# Mutating a minibinder against an acyl-CoA thioesterase

The target was an acyl-CoA thioesterase from Planctomycetota, possibly a single domain of the protein: MRRPPQGRYLEHRTHVRVRFQEVDSLQVVWHGHYLSYFEDVRVALGRRYGLRYDDIRNAGLRAPVVHLSCDFLAPARFDDELELRARLFEREEAKIEFHYEVFNVGTAALLATGRTVQVFTDERDELLLTLPPFMCAFYERWRDTMQGSHG

The starting binder had 72 residues: DPIADYVKYKLRQYEEGGSFEFFAFDVLSYFEFARERGLLSPEDERYFEAFKRAAEEGEEAFVEVARAYLRR

Modelled complex:
């Protein structure tokens, strides 16, 4: 069980249909594909709000994933339609924190939850210890759109 | 019962220190998600209305509706 999320966030949802090549011999999605599902919705969120890899790179930054976790609660099967939800939480630390939930659209079942953390490095791969101005401006740009509670 | 499972998951998250705002928003939006897909029973529909009323009343009322829902 993961610690509960806190703070303000931006949210994005996308849908995918489970393909034949994504399931194992038991017709169940191989658990590694959940990481790809998380990446899909994270990238879509970044495109929507201006936090694409190119946006980060153009700011002179890199943002590698340094932590990833997933809880598998129920199976997804071939041809299921999934709703992927990503929440990007505002953080004062020099990191990007995403939380994910994956739902079966047909049954409403919560299939998986997840979390990723990215840090910031400069172009020389040196770790940044304070939140970059780019991220400060990003949060300020979307402050009125963000959901959730001030803590 | 996926709906009950989700309510249970969110209640536990709240009881472990999650904010009421996350709990209420996630439960209400989940019921709407299920309703849009025709997955609510008549009893689930009654509880959705009860959750909506309780959200207006406050944290204690909402938690009590959630506990009642899970005990049925």
């Amino acid at each position: 069980m993961r610690r509960p999320p806190q703070g303000r966030y931006l949210e994005h949802r996308t849908h995918v249909r489970v393909r034949f090549q994504e399931v194992d011999s038991l017709q169940v999605v191989w658990h590694g594909h959940y990481l790809s599902y998380f990446e899909d919705v994270r990238v879509a969120l970044g495109r929507r709000y201006g936090l694409r890899y190119d946006d980060i790179r153009n700011a002179g930054l890199r943002a590698p994933v340094v932590h990833l976790s997933c809880d598998f609660l129920a199976p997804a099967r071939f041809d299921d339609e999934l709703e992927l939800r990503a929440r990007l939480f505002e953080r004062e630390e020099a990191k990007i924190e995403f939380h994910y939930e994956v739902f079966n659209v047909g049954t409403a079942a919560l299939l998986a939850t997840g979390r990723t953390v990215q840090v910031f490095t400069d172009e020389r791969d040196e770790l940044l210890l304070t939140l970059p101005p780019f991220m400060c401006a990003f949060y300020e740009r979307w402050r009125d759109t963000m959901q959730g509670s001030h803590g | 019962d996926p709906i009950a499972d989700y309510v249970k998951y969110k209640l536990r998250q709240y009881e472990e220190g999650g904010s009421f705002e996350f709990f209420a928003f996630d439960v209400l939006s989940y019921f709407e998600f299920a309703r849009e897909r025709g997955l609510l029973s008549p009893e689930d529909e009654r509880y959705f209305e009860a959750f909506k009323r309780a959200a207006e009343e406050g944290e204690e009322a909402f938690v009590e509706v959630a506990r009642a829902y899970l005990r049925r």

The site was a patch of β-sheet bordered by loops. On the sheet, the target presented aromatic Y9, F89 and F103 and charged E83, R85, R87 and E101. Its N-terminal segment, including P5 and Q6, lay at one edge, and the loop from V105 to L110 at another. The binder faced this surface mainly with its first two helices.

Every structure and outcome here was computed, and no affinity was measured. We'll compare each mutant with its parent, the best design up to that point.

## 1. Y6S

Y6S, in the binder's first helix, ranked far lower than the parent. The tyrosine had rested against target F103 and L110 while hydrogen-bonding to target E101, and the mutant could not be placed reliably. Serine keeps a hydroxyl, but it is probably too short to reach the glutamate or cover the hydrophobic surface.

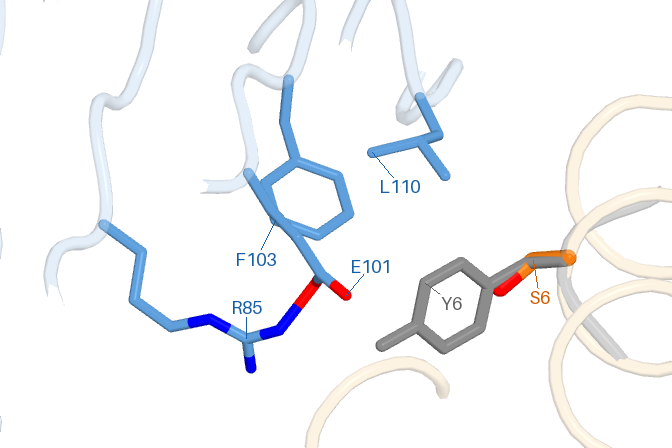
Y6S overlaid on the parent's pose, with the old side chain gray, the new one orange, and target R85, E101, F103 and L110 blue. These views use one predicted model apiece and draw its polar contacts as dashes; only those that persist from model to model count as bonds in the text.

## 2. R37K

With R37K, in the second helix, predicted binding was weaker. The arginine had formed a salt bridge with target E83 and leaned on target V105, whereas the mutant's position on the target was uncertain. Lysine is also positive, so keeping the charge was evidently not enough.

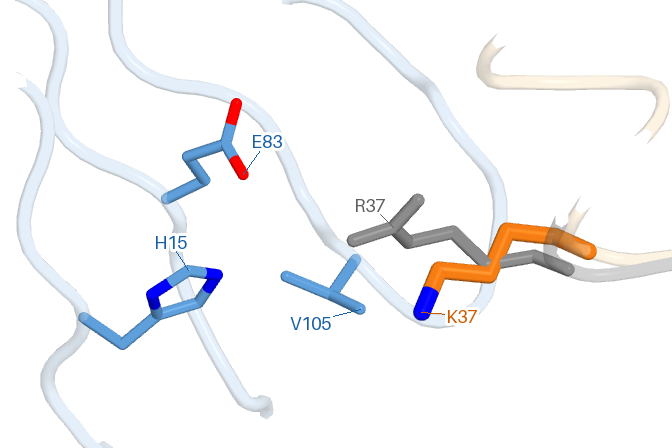
R37K with target H15, E83 and V105.

## 3. S19P

S19P, in the loop between the first two helices, ranked higher and became the parent. Serine had only grazed target S149, while proline settled against target Q6. Binder F22 also reached target G148, although binder D26 lost its salt bridge to target R85. Proline restricts the backbone, so it may have steadied the loop in a useful shape.

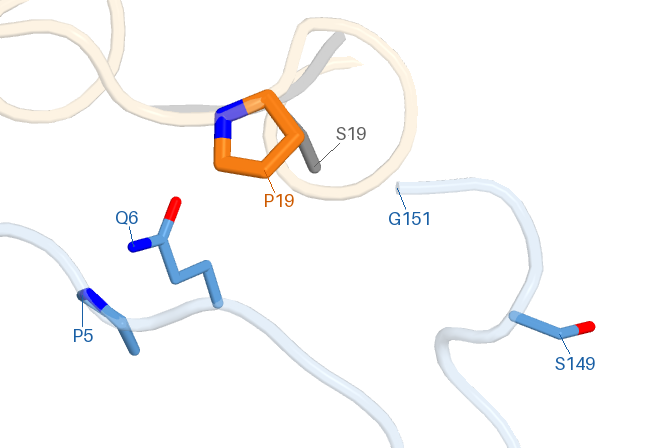
S19P with target P5, Q6, S149 and G151.

## 4. E16D and L39N

Together, E16D in the first helix and L39N in the loop after the second gave weaker predicted binding. Position 16 went from brushing target R2 and P4 to resting on P4. The asparagine hydrogen-bonded to the backbone of target G106 and kept leucine's contact with target A108, but let go of target T107. Lost nonpolar contact may have outweighed the new bond, though either mutation could be responsible.

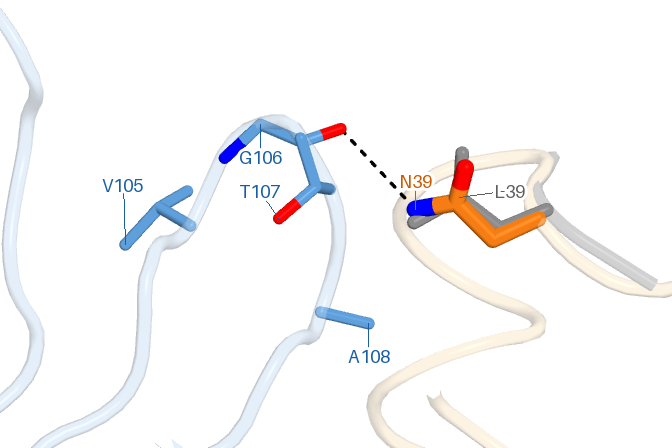
L39N with target V105, G106, T107 and A108.

## 5. D26A and R37K

Pairing D26A with R37K, both in the second helix, ranked far lower. In this parent, D26 formed a salt bridge with target R87, and R37 lay against target V105. No dependable pose emerged for the mutant. Alanine cannot pair with an arginine, but R37K had already done harm alone, so alanine's share was unclear.

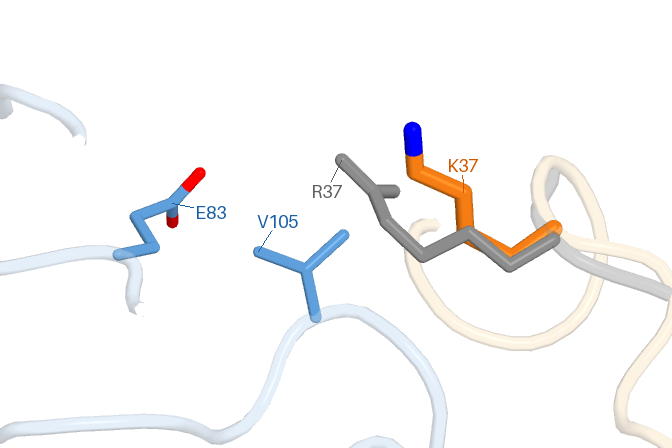
R37K overlaid on the parent's pose, with target E83 and V105.

## 6. Q13I and E16Y

Predicted binding was much weaker with Q13I and E16Y in the first helix. The glutamine had rested on target P5, and the glutamate had skimmed target R2 and P4. Isoleucine and tyrosine might seem good partners for prolines, yet the mutant had no trustworthy placement. Those light contacts did not explain so large a loss.

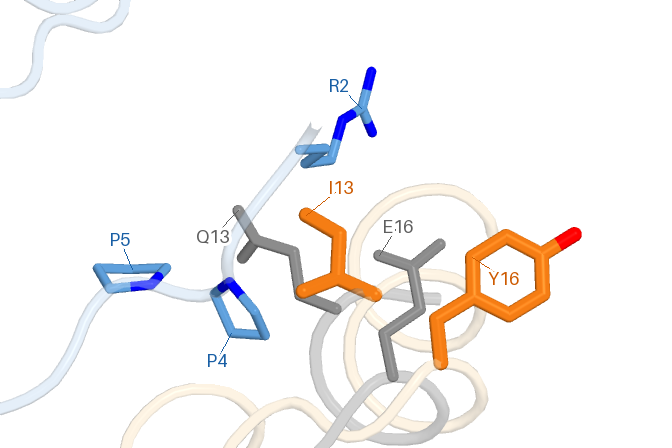
Q13I and E16Y with target R2, P4 and P5.

## 7. Y6L and D26V

The mutant carrying Y6L and D26V ranked far lower, and its pose was unresolved. Leucine could not replace the tyrosine's hydrogen bond to target E101, nor valine the aspartate's salt bridge to target R87. Both helices thus gave up a polar link to the sheet, and either loss may have mattered.

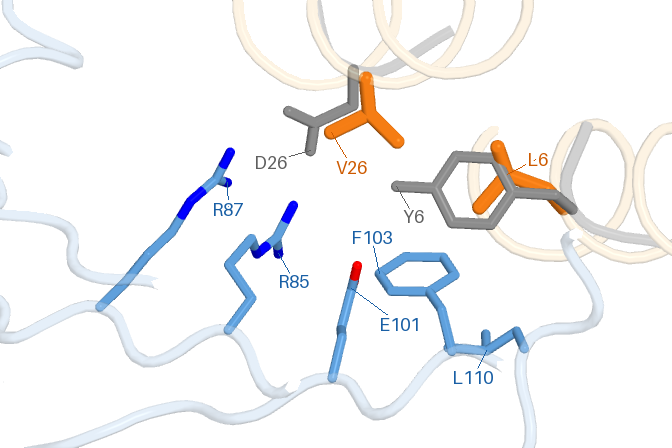
Y6L and D26V overlaid on the parent's pose, with target R85, R87, E101, F103 and L110.

## 8. F25D and R46E

F25D in the second helix and R46E in the third made predicted binding stronger, and both were carried forward. The phenylalanine had only skirted target Y9, R87 and Q147, and neither the new aspartate nor either residue at 46 made lasting contact. Elsewhere, binder F33 regained a contact with target E83. Added negative charge might suit this arginine-bearing site, but the contacts offered no clear explanation.

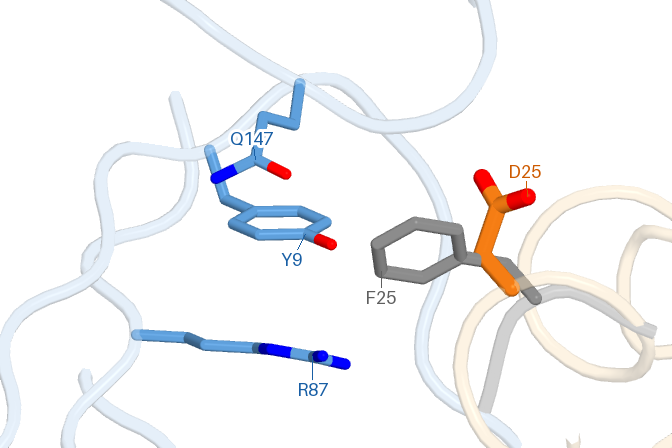
F25D with target Y9, R87 and Q147.

## 9. E21K and A24L

With E21K and A24L in the second helix, the mutant ranked higher and took over as parent. Glutamate had hardly reached target S149, whereas lysine lay against target G148. Position 24 stayed clear of the target before and after. Binder Q13 picked up target P5, and binder L39 picked up target G106. That suggested a closer fit at both edges, though neither mutation could be credited alone.

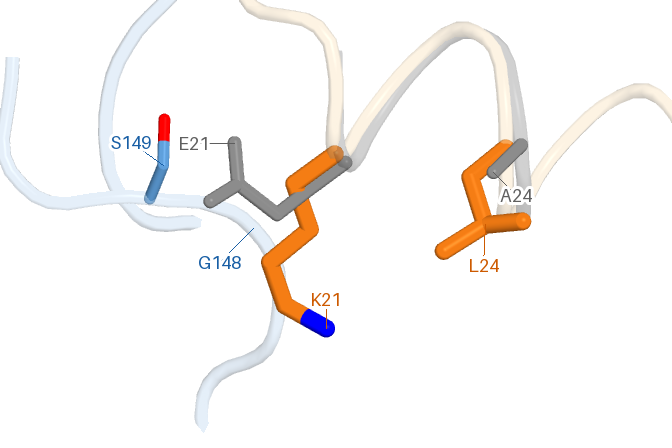
E21K and A24L with target G148 and S149.

## 10. P19N and R37W

Combining P19N and R37W made predicted binding much weaker. The asparagine left target Q6 and merely brushed target P4 and S149. Tryptophan met target H15 and V105, but without the arginine's salt bridge to target E83. Binder F22 lost target G148, and binder Q13 slid from target P5 to P4. A looser loop, a bulky ring or both may have shifted the binder.

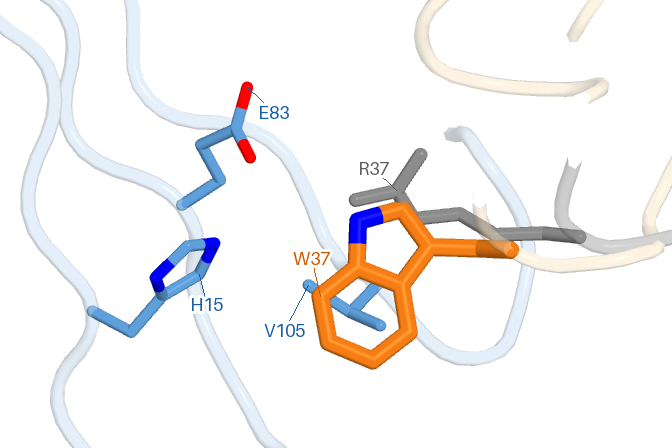
R37W with target H15, E83 and V105.

## 11. F33Y and L39Y

F33Y in the second helix, together with L39Y, ranked far lower. The phenylalanine had touched target E83, F103 and A108, of which its replacement kept only A108, and binder R37 lost its salt bridge. Y39 retained leucine's contacts and added hydrogen bonds to the backbone of target V105 and G106. Those bonds did not rescue the mutant, perhaps because a hydroxyl at 33 fitted poorly beside target F103.

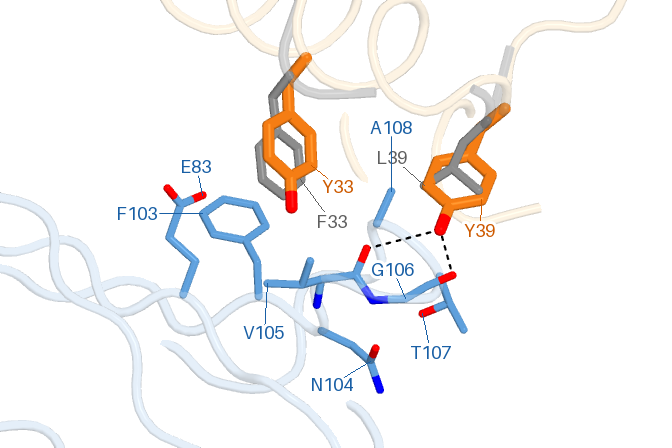
L39Y and F33Y with target E83, F103 and the stretch from N104 to A108.

## 12. R37Q

R37Q left predicted binding essentially unchanged, and the parent was retained. Glutamine stayed against target V105 but could not form the salt bridge to target E83. That bridge therefore looked dispensable here. Why neutral glutamine was tolerated when lysine, in an earlier parent, was not remained unexplained by the contacts.

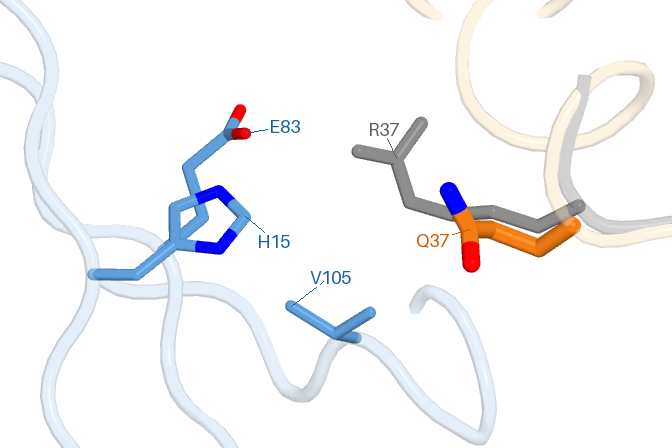
R37Q with target H15, E83 and V105.

## 13. L39Q

On its own, L39Q ranked lower. Leucine had nestled against target G106, T107 and A108. Glutamine kept the latter two and exchanged the packing at G106 for a backbone hydrogen bond. Asparagine and tyrosine had also bonded there in lower-ranking double mutants, suggesting that this loop preferred leucine's nonpolar fit to a polar partner.

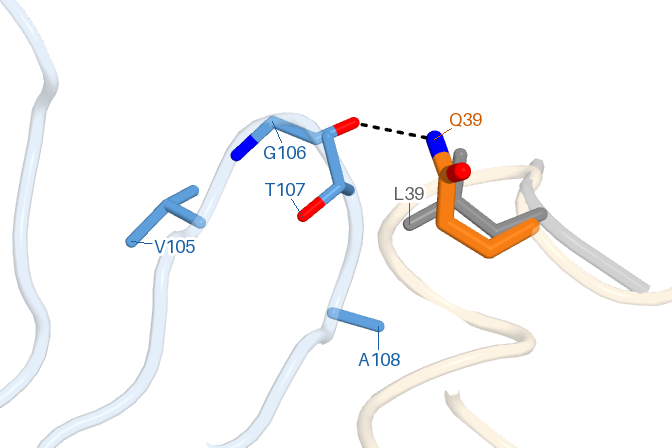
L39Q with target V105, G106, T107 and A108.

## 14. F22E and R37Q

When F22E, in the second helix, accompanied R37Q, predicted binding was much weaker. The phenylalanine had sat among target P5, Q6, Y9, F89 and G148, and the mutant could not be positioned with confidence. Since R37Q alone had been neutral in this parent, F22E was the likely cause. A carboxylate is a poor substitute for a ring among proline and aromatic side chains.

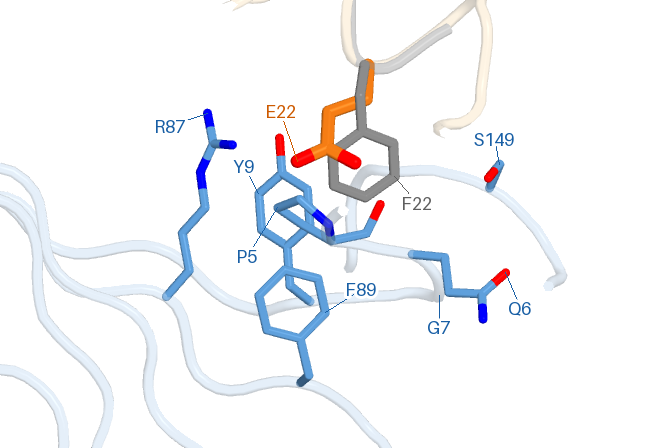
F22E overlaid on the parent's pose, with target residues including P5, Q6, Y9 and F89.

## 15. Y6M and E16D

Y6M with E16D ranked far lower and left the binding pose in doubt. E16 had been only marginally in touch with target R2 and P4, so suspicion fell on the tyrosine, though the pair was not separated. Methionine might cover target F103 and L110, but it has no hydroxyl for target E101. Like serine and leucine, it could not offer both a ring and a polar tip.

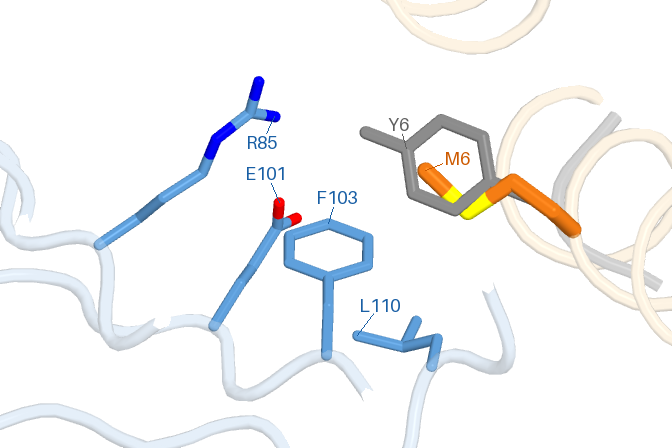
Y6M with target R85, E101, F103 and L110.

## 16. D26W

Predicted binding was weaker with D26W. In place of the salt bridge to target R87, tryptophan spread across target P5, Y9, R87 and F89 and hydrogen-bonded to that tyrosine. Binder S29 gained a hydrogen bond to target R13, but binder Y6 lost its bond to target E101. The broader contact apparently did not repay the polar links it displaced.

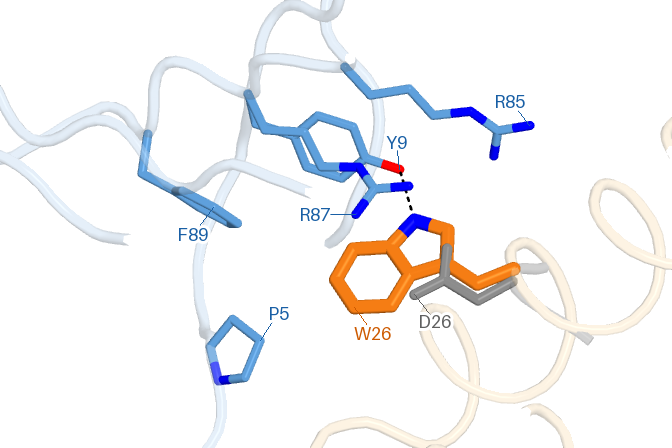
D26W with target P5, Y9, R85, R87 and F89.

## 17. K10I

K10I, in the first helix, ranked far lower, with no convincing pose. The lysine had formed a salt bridge with target E101 while sitting near the like charges of target R85 and R87. Removing that repulsion might sound helpful, but the bridge was probably worth more, and isoleucine offered this charged patch no polar partner.

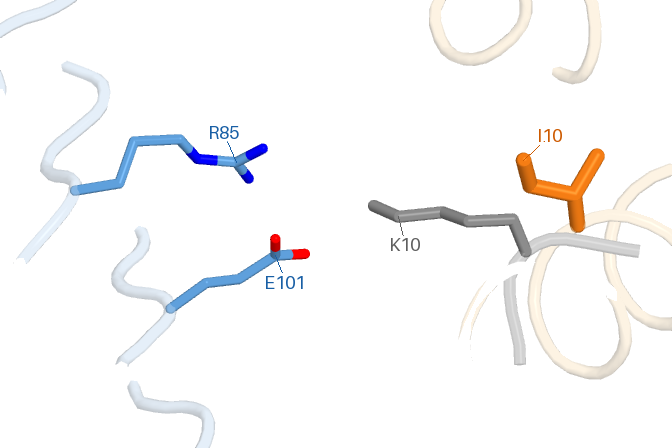
K10I overlaid on the parent's pose, with target R85 and E101.

## 18. F22E and D26E

F22E and D26E together gave much weaker predicted binding. E22 formed a salt bridge with target R87 in place of all the ring's packing. E26 bridged to target R85 as well as R87, but came near the like charge of target E101, whose hydrogen bond with binder Y6 was lost. Extra salt bridges seemingly could not replace those interactions.

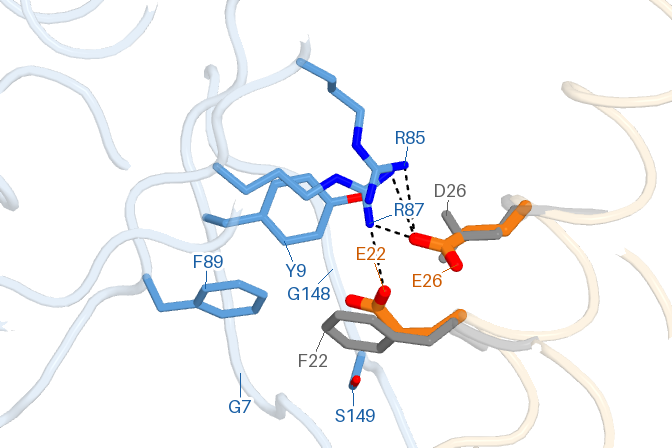
F22E and D26E with target residues including Y9, R85, R87 and F89.

## 19. A34I

A34I, in the second helix, ranked lower. Isoleucine pressed against target A108, which alanine had only grazed. However, binder Y30 lost its packing against that same residue, and binder L39 came away from target G106 and T107. The larger, branched side chain probably held its neighbors off the loop.

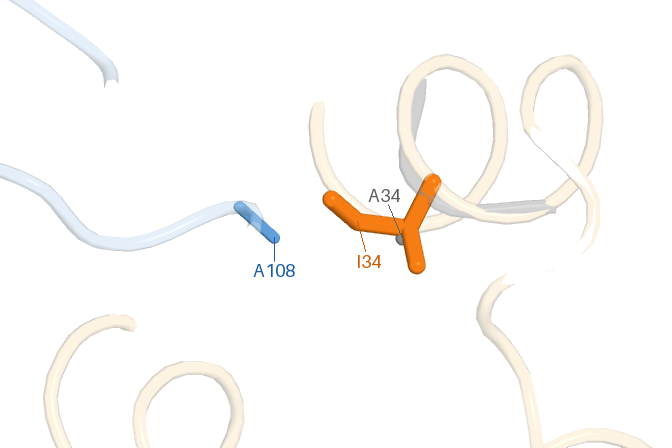
A34I with target A108.

## What this target wants from a binder

The best design came from mutant 9. It carried S19P, E21K, A24L, F25D and R46E, had a confidently predicted interface, and ranked far higher than the start.

Its sequence was: DPIADYVKYKLRQYEEGGPFKFFLDDVLSYFEFARERGLLSPEDEEYFEAFKRAAEEGEEAFVEVARAYLRR

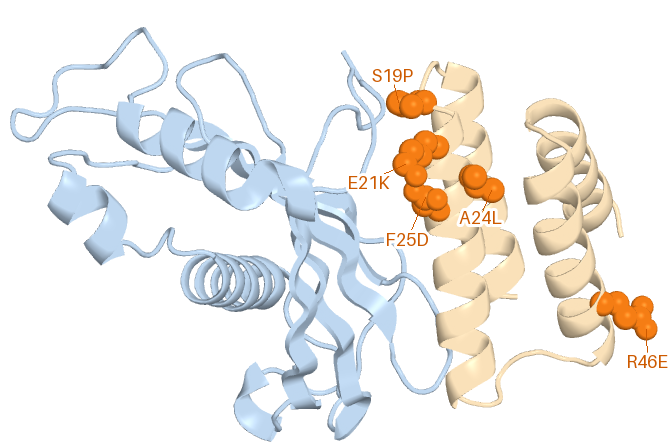
The final complex, with the target pale blue, the binder pale orange, and side chains that differ from the start as orange spheres.

The predictions favored keeping the binder's aromatic core: Y6 against target F103 and L110 with its hydroxyl on E101, and F22 among target P5, Y9 and F89. Binder Y30 and F33 also covered target F103 and A108, though Y30 was never mutated and F33 never alone. On the charged part of the sheet, the predictions favored K10 paired with target E101 and a short acid, D26, paired with target R87.

At the edges, they favored proline at binder position 19, a small residue at 34 and leucine at 39. Position 37 accepted arginine or glutamine. The other gains came as pairs of mutations at or beyond the rim of the interface.

The changes to avoid, on these predictions, were a charge in place of F22, a hydrophobic residue in place of K10 or D26, and extra bulk at 34. New hydrogen bonds and salt bridges repeatedly failed to help when they came at the cost of existing packing.